The target is a DUF4365 domain-containing protein from the Terrabacteria group.

Target sequence: MTPSERLHKNDKLWGAVAEALVAAYALIGAAGKLSSYRPFTDVDGKDIVIDLAGGFRDIYLQVKCALEINRNHRIGGTVRLHRDHVPSSPRFIYVFCLLDRGKMELTRIWVVPSRIFYARAYRTALPKGMIQFNFDCQPGGDDRWDEFEVTRSELGPRLVTLIRAAAQHGKHAKQQVPAGRWLELAA

Starting nanobody binder, numbered sequentially: QWQLVESGGGLVQAGGSLRLSCTASGFTISTARMGWYRQTAGNEREWVALIDSAGDTDYADSVKGRFTISRDNAKNTVYLQMNSLKPEDTAVYYCTAKDFSGAEGATKYWGQGTPVTVSS

Predicted starting complex, target first:
């Protein structure tokens, strides 16, 4: 395995790079309306806290980074949660992205509220009560995820909109698995 | 209720220029990503250009350096300046909008199209 191949398999490194880029694009695009925070720990998968400046109105982001488009022209991402701890909140947002390591930039970005992600993602039951939720996107088409795709410049303004919308929609996070779609294995 | 209306299409000689306009009614473009697609007979729609709500632009390689997209939010209008036109640019040009003001996903809008013919 070459040094480049070892670097490609360092998921923690590239996850951290993607998180940093998301935070940077959000701050730049929001033109001073947002603050960005990292938790001391990454328990619960809350990678970034974004706050609307001058207030205490925040949202929590989980960033999932793909490094390549697969041979079927799809970008994938997975979220694994226990069936008793599926956090669904207008304040909890998944950010899926494609990182171009040569350019060190995110070339594709999807901003998906958690409730919508769980409802639309195909899911697979795993042992010990775990559920895998699948983001599976064919970019450039009329994809089920297309309405959540933003440019780098749109990320900040989009997060401001979501923070403001969350302040109006109430306070409850659901911990139970919402209605959704189960994958059936090929016969 | 909402509309995107393209104008400015027509017949032009190769090497010439045209400026397409697209005016929105029923919604404001200030929070929208605006764009242009084109379609030739028997082919899929081809992306041409975009300009997002922050004013950042991007272009298909086939038009880069020849086409310029711009927006005027006060007039609720987006423009496509097409220079150094080639016969290959002959197509119906569609204005599009993708509005991110909602709490869920983007709303997508399409215009009716304006034909452009570039003669040799």
């Amino acid at each position: 395995m070459t040094p480049s191949e070892r670097l490609h398999k360092n998921d923690k490194l590239w996850g951290a790079v993607a998180e940093a880029l998301v935070a940077a694009y959000a701050l730049i695009g929001a033109a001073g309306k947002l603050s960005s925070y990292r938790p001391f720990t990454d328990v619960d998968g809350k990678d970034i806290v974004i706050d609307l400046a001058g207030g205490f109105r925040d949202i929590y982001l989980q960033v999932k980074c793909a490094l390549e488009i697969n041979r079927n022209h799809r970008i994938g991402g997975t979220v694994r949660l226990h069936r008793d701890h599926v956090p669904s909140s207008p304040r909890f947002i998944y950010v899926f992205c494609l990182l171009d390591r040569g350019k060190m930039e995110l070339t594709r970005i999807w901003v998906v509220p958690s409730r919508i992600f769980y409802a639309r993602a195909y899911r697979t039951a795993l042992p010990k009560g775990m559920i895998q939720f699948n983001f599976d996107c064919q970019p450039g088409g009329d994809d089920r995820w297309d309405e959540f795709e933003v440019t780098r410049s749109e990320l900040g303004p989009r997060l401001v909109t979501l923070i403001r919308a969350a302040a109006q929609h109430g306070k409850h996070a659901k911990q139970q698995v919402p209605a959704g779609r189960w994958l059936e294995l090929a016969a | 209720q909402w509309q995107l209306v393209e104008s400015g299409g027509g017949l032009v000689q190769a090497g010439g220029s045209l400026r397409l306009s697209c005016t929105a009614s029923g919604f404001t473009i200030s929070t929208a990503r605006m764009g242009w697609y084109r379609q030739t007979a028997g082919n899929e729609r081809e992306w041409v250009a975009l300009i997002d709500s922050a004013g950042d632009t991007d272009y298909a390689d086939s038009v880069k350096g020849r086409f310029t997209i711009s927006r005027d939010n006060a007039k609720n209008t987006v423009y496509l300046q097409m220079n150094s036109l080639k016969p290959e640019d002959t197509a119906v040009y569609y204005c599009t909008a993708k509005d991110f003001s909602g709490a869920e996903g983007a709303t997508k809008y399409w215009g009716q199209g304006t034909p452009v013919t570039v003669s040799s």

All structures and outcomes described here are model predictions, not experimental findings.

Q: What happens when the binder changes from E to M at position 104, in CDR3?

A: The candidate underperforms the starting design in silico. E104 rests against target I116, whereas the methionine version cannot be placed reliably. Methionine might seem a natural partner for isoleucine, so the loss suggests that glutamate's charge matters here.

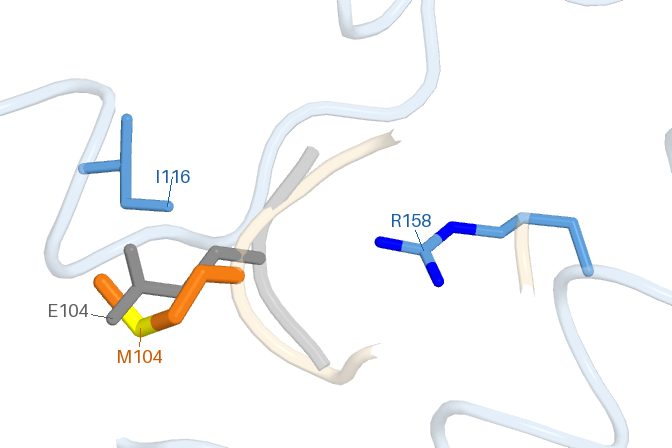
E to M at position 104, with the old side chain gray, the new one orange, and target I116 and R158 blue. Throughout, dashed lines are the polar contacts of just the one model drawn; the text follows the consensus of the predictions, so the two can differ.

Q: How does K to I at position 98, in CDR3, fare?

A: The predicted effect is strongly negative. K98 forms a salt bridge with target D146 and hydrogen-bonds to its backbone. An isoleucine side chain can do neither, which probably explains why no dependable binding arrangement emerges.

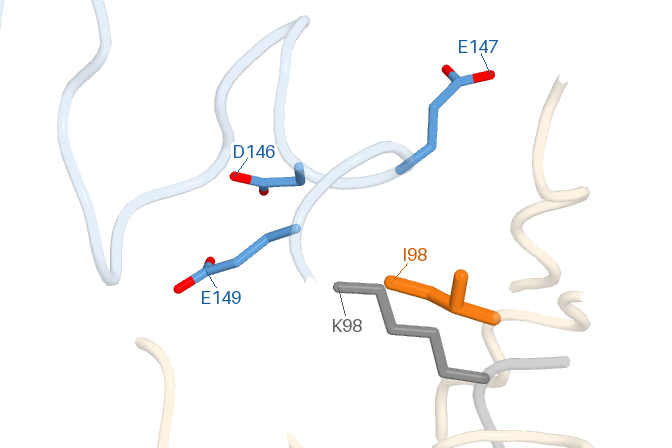
K to I at position 98, with target D146, E147 and E149.

Q: What about A to F at position 103, in CDR3?

A: It underperforms in silico. A103 only brushes target P113, R158, L162 and A165, and with phenylalanine the binder's placement becomes uncertain. Light contact need not mean there is room for a ring.

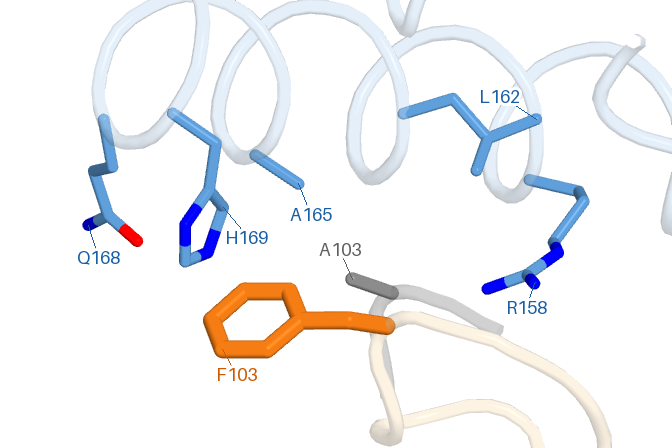
A to F at position 103, with target R158, L162, A165, Q168 and H169.

Q: What does G to A at position 105, in CDR3, do?

A: Its predicted effect is negative. G105 grazes target E147, F148 and R158, and adding just a methyl group leaves no convincing complex. The loop may need glycine's small size or backbone freedom.

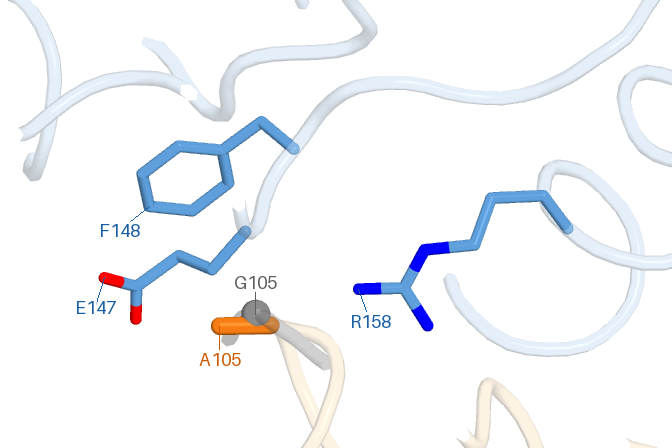
G to A at position 105, with target E147, F148 and R158.

Q: How does S to Q at position 101, in CDR3, compare?

A: The predicted effect is neutral, so the starting design remains the current lead. Both polar side chains only skim target T161, suggesting that neither contributes much.

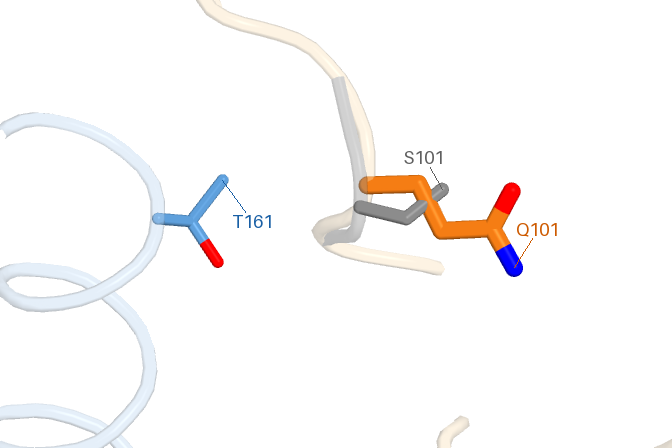
S to Q at position 101, with target T161.

Q: What follows from D to Y at position 56, in CDR2?

A: This candidate outperforms the starting design in silico and becomes the current lead. D56 hydrogen-bonds to target S153, while Y56 makes only glancing contact with target T151, R152 and S153. These contacts do not explain the gain, though shedding a negative charge near an acidic surface may help.

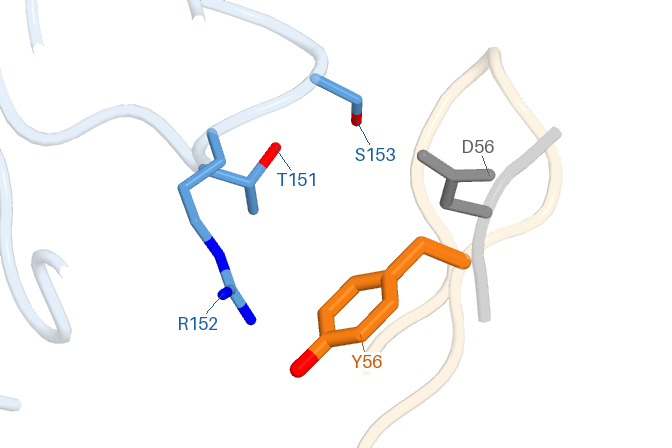
D to Y at position 56, with target T151, R152 and S153.

Q: With Y56 in place, how does F to S at position 100, in CDR3, fare?

A: It underperforms the current lead in silico. F100 lies against target V150, E154 and R158, and its backbone hydrogen-bonds to R158. Serine keeps no steady contact. Binder E104 also loses its packing with target I116, and binder K108 its salt bridge to target D142.

Binder R33, Y37 and Y56 gain contacts with target T151, G140 and R152, respectively, but these apparently cannot replace the ring's broad nonpolar surface.

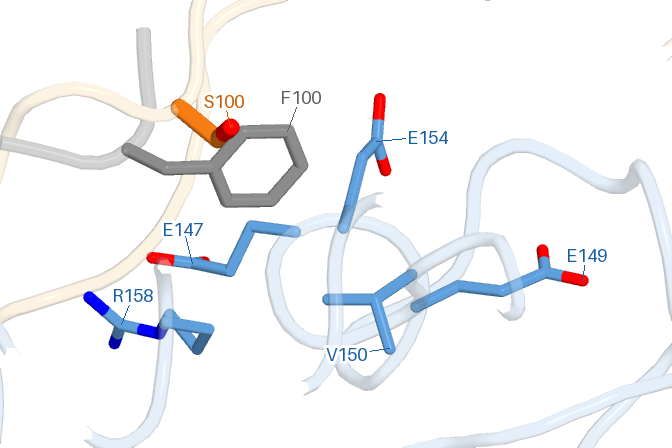
F to S at position 100, with target E147, E149, V150, E154 and R158.

Q: What happens with G to Y at position 105, in CDR3?

A: The predicted effect is negative. Tyrosine packs against target I116, E147 and F148, and binder E104 gains a backbone hydrogen bond to target R158. However, the backbones of binder F100 and G102 lose their bonds to R158, and binder A106 loses its backbone pairing with target E147. The extra packing seems to cost the loop its fit.

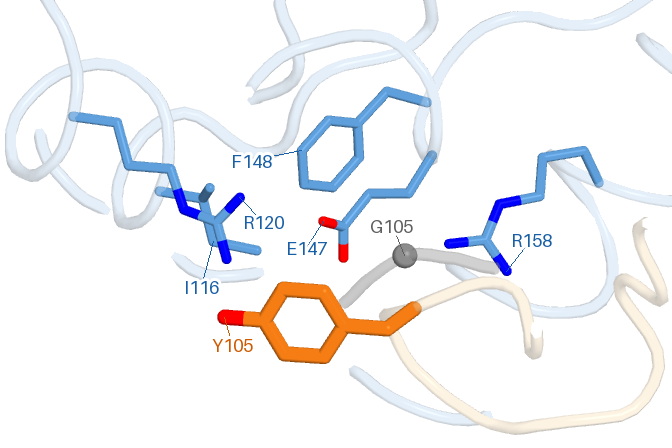
G to Y at position 105, with target I116, R120, E147, F148 and R158.

Q: What about R to Q at position 33, in CDR1?

A: The predicted effect is positive, and Q33 joins Y56 in the current lead. Arginine's salt bridge to target E154 and hydrogen bond to the backbone of target E149 disappear, but glutamine hydrogen-bonds to E154 and still packs against it.

Binder W47 gains packing and a backbone hydrogen bond with target G140, while binder L50 settles against target T151. The shorter side chain may let this face of the nanobody sit closer.

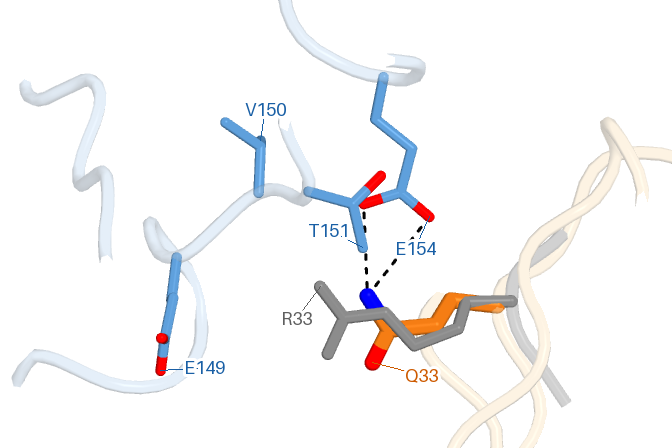
R to Q at position 33, with target E149, V150, T151 and E154.

Q: What does A to L at position 32, in CDR1, do?

A: The candidate outperforms the current lead in silico, so L32 is carried forward. Neither residue has lasting contact with the target, but Y37 in the binder's framework gains a hydrogen bond to target D146. The benefit is probably indirect, perhaps through the shape of the loop.

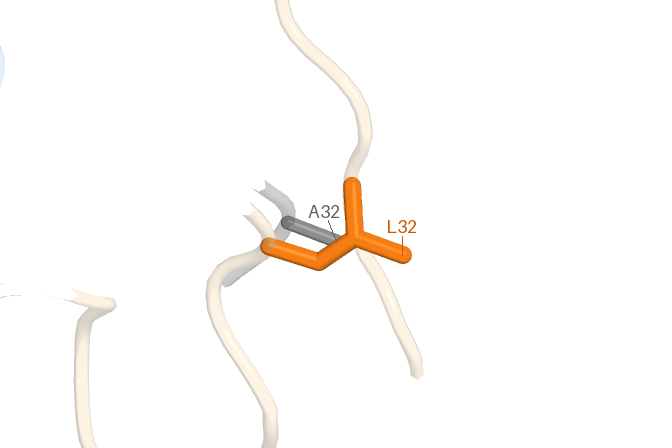
A to L at position 32, with no target residue close enough to draw.

Q: How does Q to T at position 33 compare?

A: In silico, it underperforms the current lead. Threonine keeps the hydrogen bond to target E154 but loses the packing. Binder D52 no longer sits close to the like charge of E154, yet that does not compensate. Glutamine may offer enough reach without arginine's bulk.

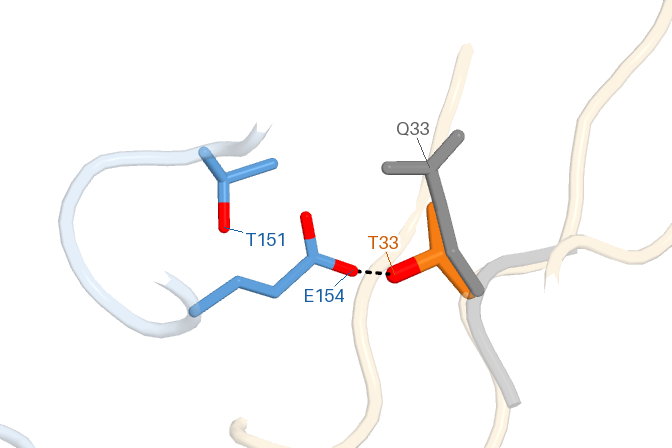
Q to T at position 33, with target T151 and E154.

Q: What follows from D to H at position 52, in CDR2?

A: A large negative effect is predicted. Despite their shared charge, D52 packs against target E154, and it hydrogen-bonds to target T151 and S153. With histidine, the binder finds no well-defined position. Aspartate's compact fit to the two hydroxyl-bearing residues probably outweighs the repulsion.

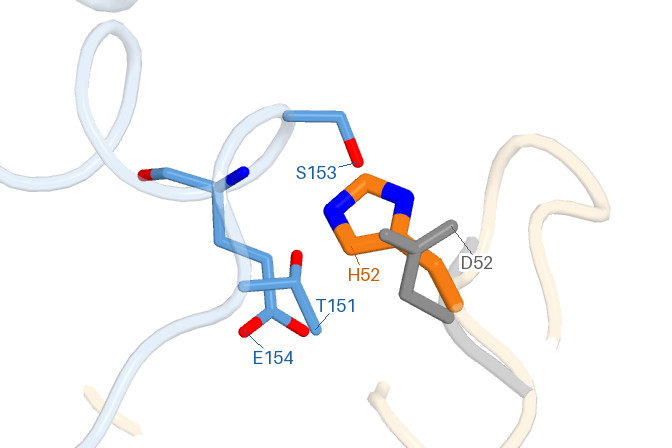
D to H at position 52, overlaid on the earlier design's pose, with target T151, S153 and E154.

Q: How does A to D at position 103, in CDR3, fare?

A: This change underperforms in silico. Aspartate presses against target A165, which alanine only grazes, and binder K108 gains a salt bridge to target D142. The added contacts do not account for the decline. Since phenylalanine also loses, the position may prefer a small, uncharged residue.

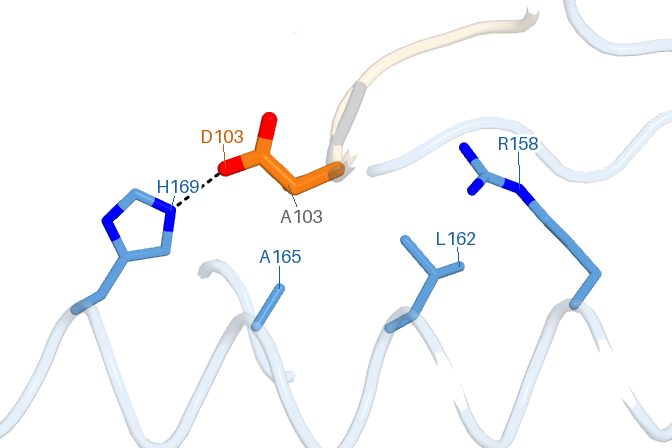
A to D at position 103, with target R158, L162, A165 and H169.

Q: What does G to Y at position 105 do now that the binder carries L32 and Q33?

A: It underperforms the current lead by a wide margin in silico. Tyrosine turns glycine's light contact with target E147 and F148 into packing, which leaves the drop unexplained. Strain in the loop is one possibility.

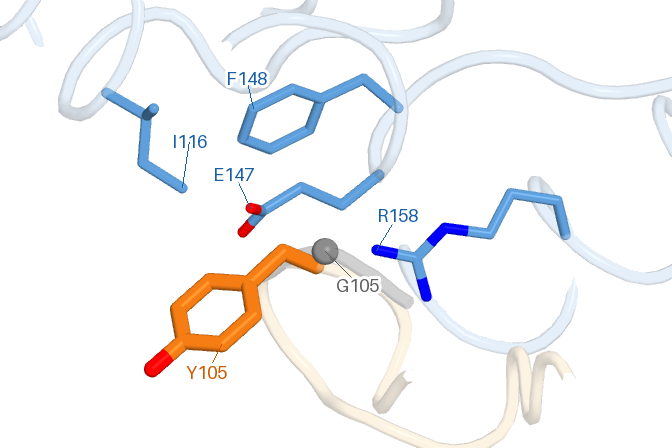
G to Y at position 105, with target I116, E147, F148 and R158.

Q: What happens with G to P at position 105?

A: The predicted effect is strongly negative. Proline packs against target E147 and F148, but neighboring binder A106 loses its own packing with E147. Alanine, tyrosine and proline all trail glycine, consistent with a loop shape that tolerates side chains poorly here.

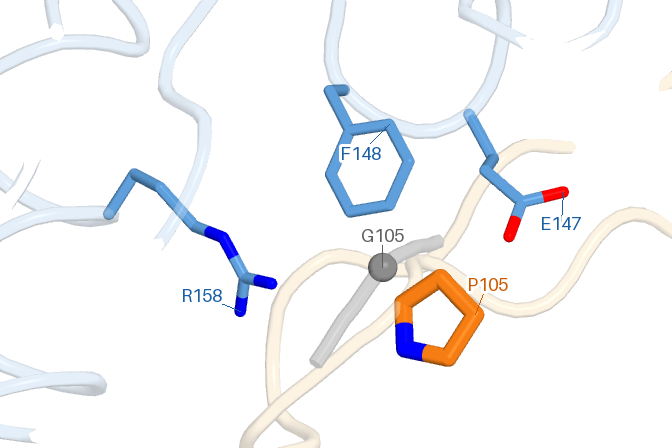
G to P at position 105, with target E147, F148 and R158.

The best design overall combines A to L at position 32, R to Q at position 33 and D to Y at position 56. It far outperforms the starting design in silico, and its interface is predicted with confidence.

Final sequence: QWQLVESGGGLVQAGGSLRLSCTASGFTISTLQMGWYRQTAGNEREWVALIDSAGYTDYADSVKGRFTISRDNAKNTVYLQMNSLKPEDTAVYYCTAKDFSGAEGATKYWGQGTPVTVSS

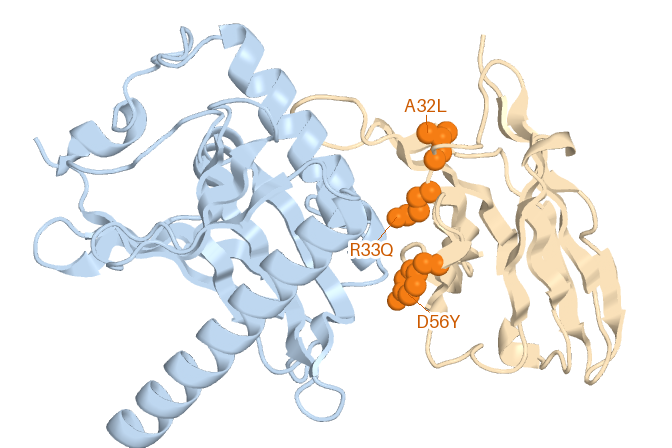
The final complex, with the target pale blue, the binder pale orange and the changed side chains as orange spheres.

Against this target, the predictions favor keeping CDR3 intact. Its lysines at 98 and 108 form salt bridges with target D146, and its aromatic F100 covers target E149, V150, E154 and R158. Its acidic E104 pairs with target R115 and rests on I116. Backbone hydrogen bonds link binder positions 100, 102 and 104 to target R158, and position 106 to target E147, an arrangement that appears to need a small residue at 103 and glycine at 105.

Around target T151 to E154, the predictions favor a medium-length polar glutamine at binder position 33, a compact hydrogen-bonding aspartate at 52 and a nonpolar leucine at 50. They also favor tyrosine at 56, which in the final design packs against target T151 and R152 and hydrogen-bonds to R152. Leucine at 32 seems to help indirectly, while the binder's framework residues Y37, R45 and W47 engage target D146, D142 and G140, respectively.

The predictions argue against hydrophobic replacements for the binder's charges at 98 and 104, losing the ring at 100, histidine at 52, and larger residues at 103 or 105, even when these add contacts.